Shaping a nanobody against an XRE family regulator

A tyrosine set between two arginines, on a helix near the N-terminus, is the landmark of this site. The target is an XRE family transcriptional regulator from Pseudomonadota, possibly just one domain of it, and the binder is a 124-residue nanobody. All structures and binding effects here are computed, not measured.

Target: MRIDARYLKQLRRYRGLSQERLSDGCIDAGHYVSLSSIKRAEAGKCILYRTAGNLARYFNISVESLMGKDD

Starting nanobody: QVQLVESGGGLVQAGDSLRLACAASGIIPIINHMGWFRQAPGKEREYIARIEVRARNTYYADSVKGRYTISRDNAKNTAYLQMNSLKPEDTANYYCAAKLAFIPGTNSPKDWYWGQGTQVTVSS

Predicted starting complex, target first:
Amino acid sequence: MRIDARYLKQLRRYRGLSQERLSDGCIDAGHYVSLSSIKRAEAGKCILYRTAGNLARYFNISVESLMGKDD
Amino acid sequence: QVQLVESGGGLVQAGDSLRLACAASGIIPIINHMGWFRQAPGKEREYIARIEVRARNTYYADSVKGRYTISRDNAKNTAYLQMNSLKPEDTANYYCAAKLAFIPGTNSPKDWYWGQGTQVTVSS
């Protein structure tokens, strides 16, 4: 599945996190997300549904919010 | 950080309509929900409605369902509350609220950022 790469980057940068520190933070919170998955997501590539769900849990938002809606 | 400015309150008669607006400024990309609460004198602050900013789902308290509509203009970062068929019981101070990403998703007042409020008074 694809999430909004720009939005993910904005969320990460708002907290001052590198991609590596975001991965570390997810893992520490019990929501496994690899560094490679974050790099893929921010490059606009597909990721596993479980990975998107774990990102959403880490940010405390819905997966639908990570995807956004085009209008 | 996040500032919310309400407008559109006033004195109206039972059966009238009002539209409240809430303009958001500050760290807009991380606002995940916008919503409305109200507080009548001597009562606890009551949840009314919310909208998920990016997913665009809307939710309403039973007390206002069918009479109130929440919407958002994404270009203006403004949420609206359309209030129809107003009753004297709707008299309250109406607060705009915003929930950011990373903050637990609850309807509890302590988990939200708040505006100053706008008074709505509905006379008989």

Numbering is sequential along each chain, and mutations are always in the binder. At the start, I27 and I30 of CDR1 rest on that tyrosine, the target's Y14. CDR2 lies along the target's C-terminal stretch, while F102 of CDR3 meets the target's R15 and F59. Each design is compared with the baseline, the best design so far.

With R54E, in CDR2, predicted binding is much weaker. The arginine forms a salt bridge with the target's D4, packs against Y7, S65 and G68, and hydrogen-bonds to the S65 backbone. The glutamate design cannot be placed reliably, but an acid facing D4 would plausibly turn attraction into repulsion.

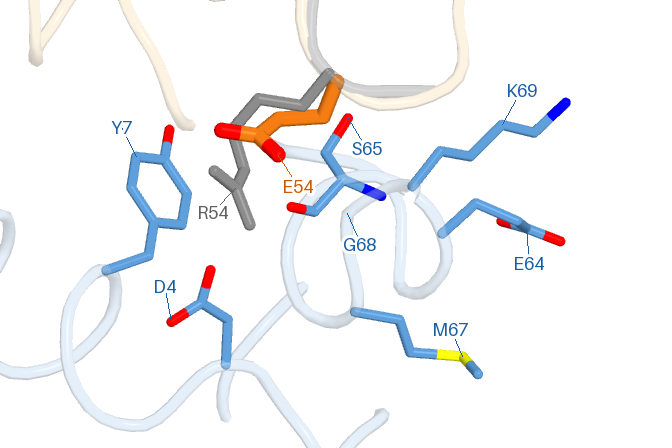
R54E laid onto the earlier pose near D4, Y7 and S65, with the old side chain gray, the new one orange and target residues blue. These views use one predicted model apiece and draw its polar contacts as dashes; the text counts only contacts that most of the models share.

R54Q ranks worse, and its pose is also uncertain. Glutamine can donate hydrogen bonds but is shorter and uncharged, so polarity alone seems a poor substitute for an arginine that reaches the target's D4.

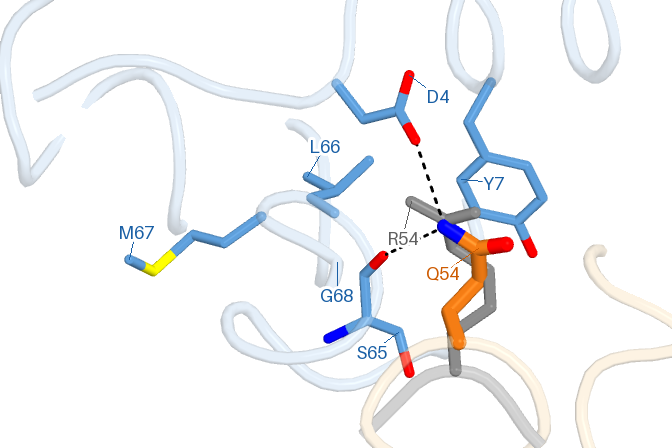
R54Q with the target's D4, Y7 and S65.

The predicted effect of A101K+G105H, both in CDR3, is negative. A101 only grazes the target's L11, F59 and I61, and G105 grazes N60. No dependable pose emerges. Lysine may be unwelcome beside those hydrophobic side chains, though the histidine could also be responsible.

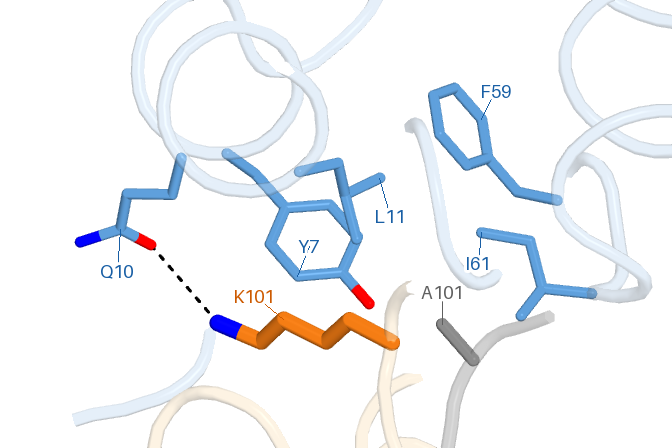
A101K with the target's L11, F59 and I61.

N32D+S108D is far superior by the score and becomes the baseline. In CDR1, D32 packs on the target's I61 and hydrogen-bonds to S65, just as the asparagine does. Position 108, in CDR3, makes no lasting contact either way. The contacts do not explain the gain; added negative charge might suit a target that is basic overall.

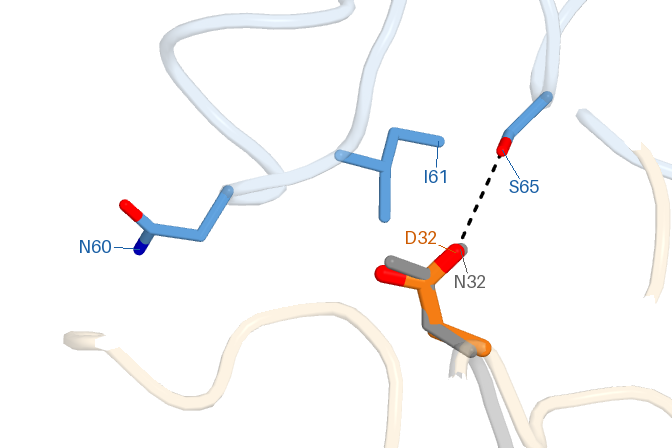
N32D with the target's N60, I61 and S65.

By the model, R54G is far less likely to bind. In this baseline R54 has its earlier contacts plus a main-chain hydrogen bond with the target's K69. Glycine removes the side chain, and the pose becomes unreliable. Together with the glutamate and glutamine results, this suggests that both length and positive charge matter here.

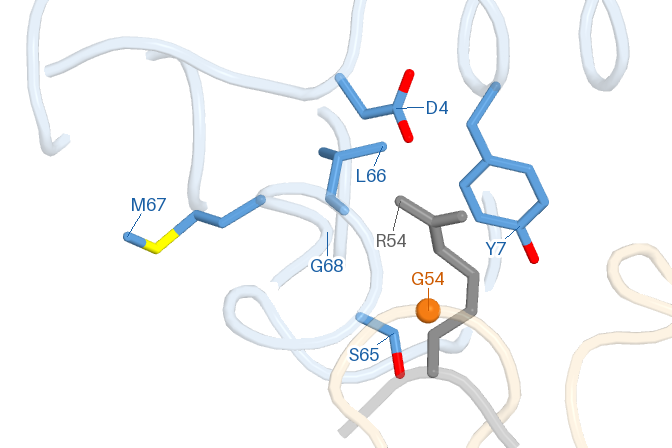
R54G with the target's D4, Y7 and S65.

I30P, in CDR1, is inferior by the score. Isoleucine touches the target's Y14, whereas proline reaches Q10 and L11 as well. However, the binder's I27 leaves Y14, and its P29 moves from Q10 to Y14. Adjacent prolines may force a less favorable loop shape despite the wider contact at position 30.

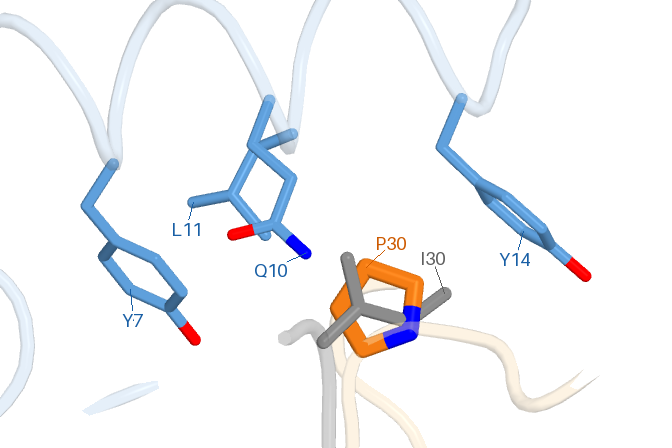
I30P with the target's Q10, L11 and Y14.

For P29F+N57R, predicted binding is stronger, and both mutations carry forward. In CDR1, P29 touches the target's Q10, while F29 spreads across Q10, L11 and Y14 and hydrogen-bonds to Y7 through its backbone. In CDR2, the hydrogen bond from N57 to the target's E64 gives way to packing and a salt bridge from R57. The binder's E52 also gains a hydrogen bond to the target's S62. A ring on the helix face and a cation beside an acid both make chemical sense, so either could be the cause.

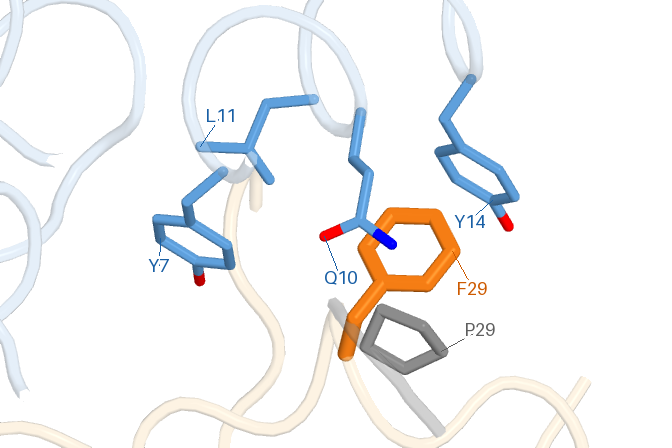
P29F with the target's Y7, Q10, L11 and Y14.

H33F, at the end of CDR1, ranks much worse. Neither side chain holds on to the target, yet the binder's E52 loses its bond to S62 and its F102 comes away from L11. The effect looks indirect, with the polar histidine perhaps helping to position the neighboring loops.

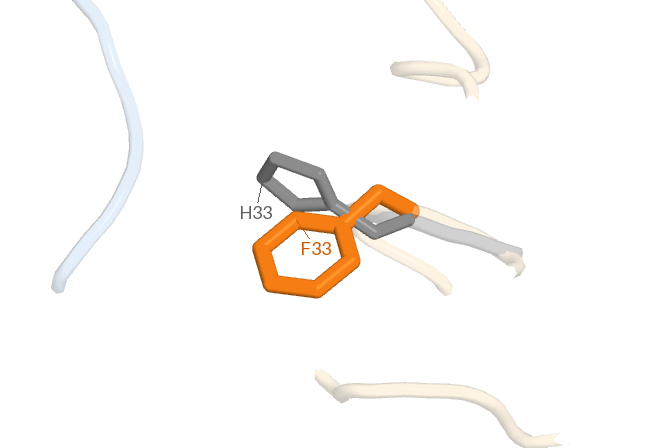
H33F, with no target residue close enough to be drawn.

F102Y has a strongly negative predicted effect. The baseline phenylalanine sits among the target's L11, Y14, R15 and F59. Tyrosine keeps F59 and the main-chain hydrogen bond to it, but trades the others for Y58. The binder's I103 and P104 pick up R15 and Y58 respectively, while its E52 and K99 lose their bonds to S62 and the N60 backbone. The pocket apparently accommodates the extra hydroxyl poorly, and CDR3 shifts.

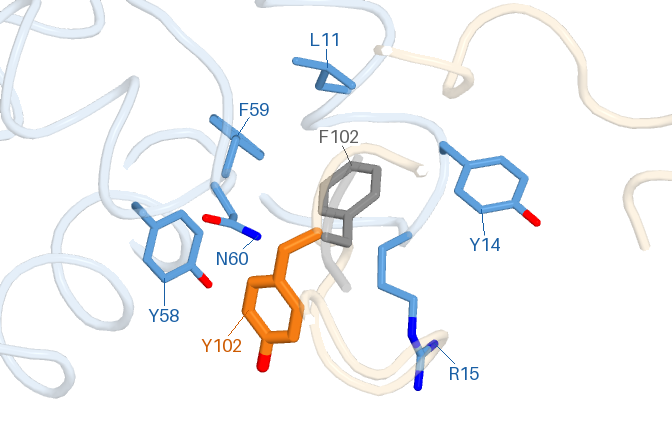
F102Y with the target's L11, Y14, R15, Y58 and F59.

A55M+N107Q is far inferior by the score. A55, in CDR2, lies against the target's E64, whereas N107, in CDR3, has no persistent partner. Methionine may be too large for the space, but with two changes and no trustworthy pose, that remains a guess.

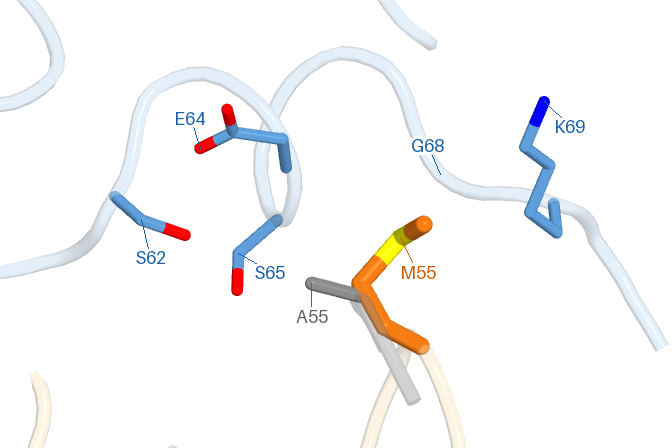
A55M with the target's S62, E64 and S65.

Predicted binding is much weaker for R57A+T106I. Alanine gives up the packing and salt bridge with the target's E64, while I106, in CDR3, settles onto N60, which threonine only brushes. The binder's H33 and E52 gain backbone partners at N60 and S62, but its I27 leaves Y14 and its F29 loses Y7 and Q10. The missing salt bridge and loosened CDR1 may outweigh the new contacts.

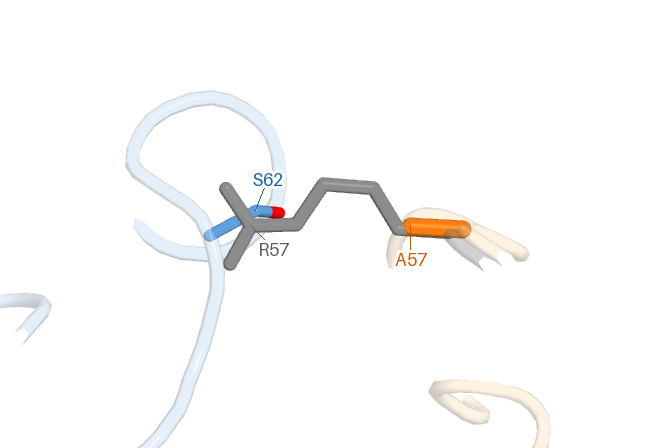
R57A near the target's S62, with the old binder laid onto the new pose.

R57Y+K99F ranks far worse, with no convincing pose. Tyrosine cannot form a salt bridge with the target's E64, and phenylalanine in CDR3 lacks the lysine amine for bonding to the N60 backbone. Both designs that replace R57 are consistent with a need for positive charge, although neither isolates it.

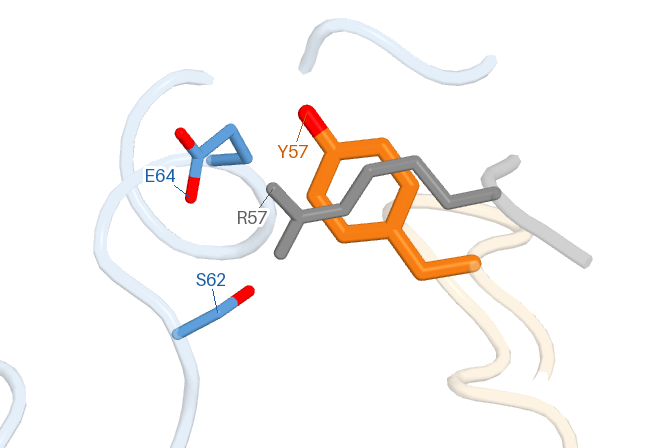
R57Y with the target's S62 and E64.

The model makes F102V much less likely to bind. Valine preserves the main-chain hydrogen bond with the target's F59 but loses the packing on L11, Y14, R15 and F59. Since tyrosine also retains that bond, the side chain's fit appears to be what counts.

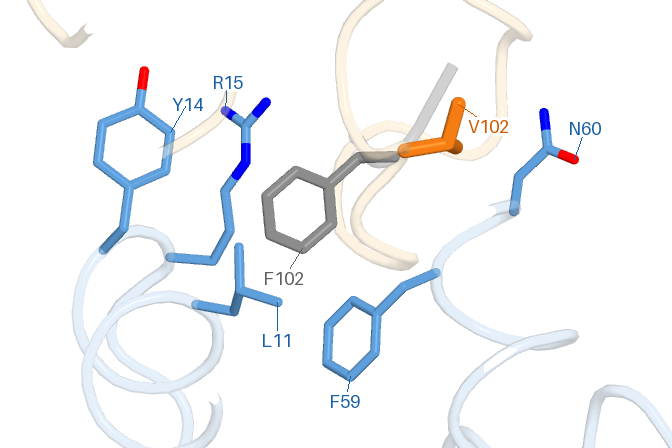
F102V with the target's L11, Y14, R15 and F59.

For F29H+F102I, the predicted effect is strongly negative. The more polar H29 gives up phenylalanine's hold on the helix and only skims the target's Y7 and Q10. I102 keeps R15 alone, losing even the main-chain bond to F59. The binder's I30 gains L11, and its R54 loses G68. Thinner hydrophobic packing at both mutated positions is a likely explanation.

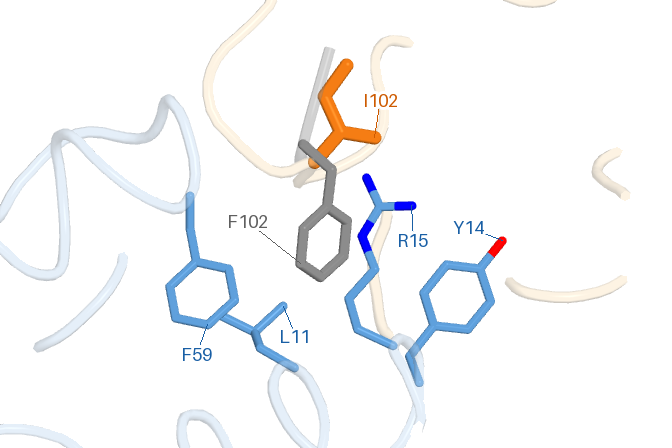
F102I with the target's L11, Y14, R15 and F59.

F102I+N107Y also ranks far worse, and its placement is uncertain. N107 has no stable target contact to lose, so suspicion falls on the branched isoleucine replacing a flat ring, although the tyrosine may contribute.

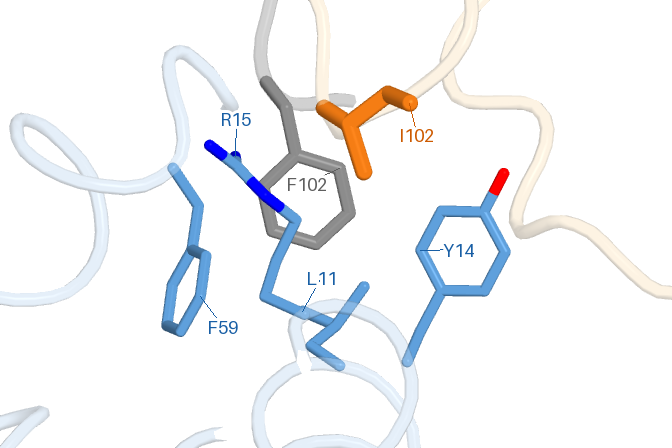
F102I laid onto the earlier pose beside the target's L11, Y14, R15 and F59.

G105P has a positive predicted effect and is kept. Where glycine hardly reaches the target's N60, proline packs against it, although the binder's R54 loses its contact with G68. The compact ring probably adds contact surface and may stiffen CDR3. The earlier histidine here came with A101K, so it says little about the room available.

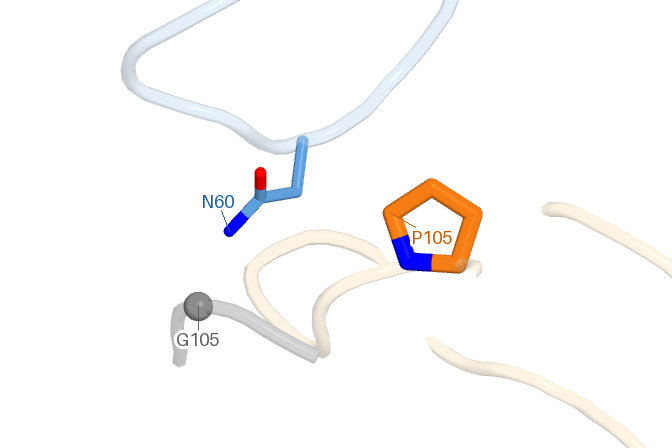
G105P beside the target's N60, with the old binder laid onto the new pose.

The best design overall carries P29F+N32D+N57R+G105P+S108D. It ranks far better than the start, and its interface is predicted with confidence.

Final nanobody: QVQLVESGGGLVQAGDSLRLACAASGIIFIIDHMGWFRQAPGKEREYIARIEVRARRTYYADSVKGRYTISRDNAKNTAYLQMNSLKPEDTANYYCAAKLAFIPPTNDPKDWYWGQGTQVTVSS

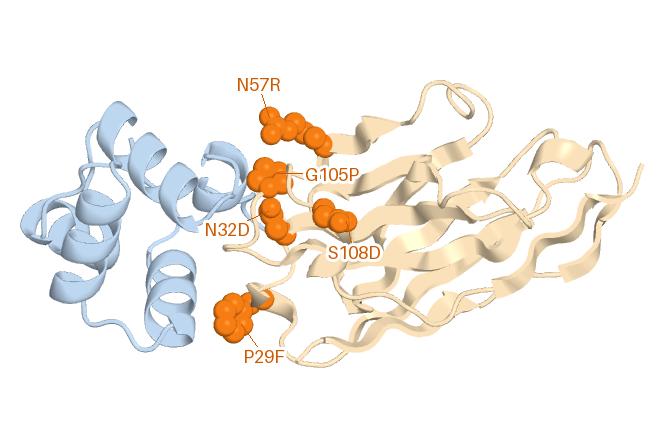
The final complex, with the target pale blue, the binder pale orange and side chains that differ from the start as orange spheres.

The predictions favor a binder that covers the target's helical face with hydrophobic side chains and meets its acids with arginines. Phenylalanine at binder position 102 fills the pocket formed by the target's L11, Y14, R15 and F59, while the binder's I27, F29 and I30 gather around Y14. R54 pairs with the target's D4 and R57 with E64; R56 pairs with D71, though it is never varied. Around the target's N60 and S62, the favored arrangement has hydrogen bonds from K99 and E52 and packing from P105. The aspartates at binder positions 32 and 108 are favored as a pair.

The predictions argue against an acidic or shorter neutral side chain at binder position 54, a hydroxyl or branched aliphatic at 102, proline at 30 and phenylalanine at 33. Bulky residues at 55 and 101 also look risky, but that evidence comes only from paired mutations.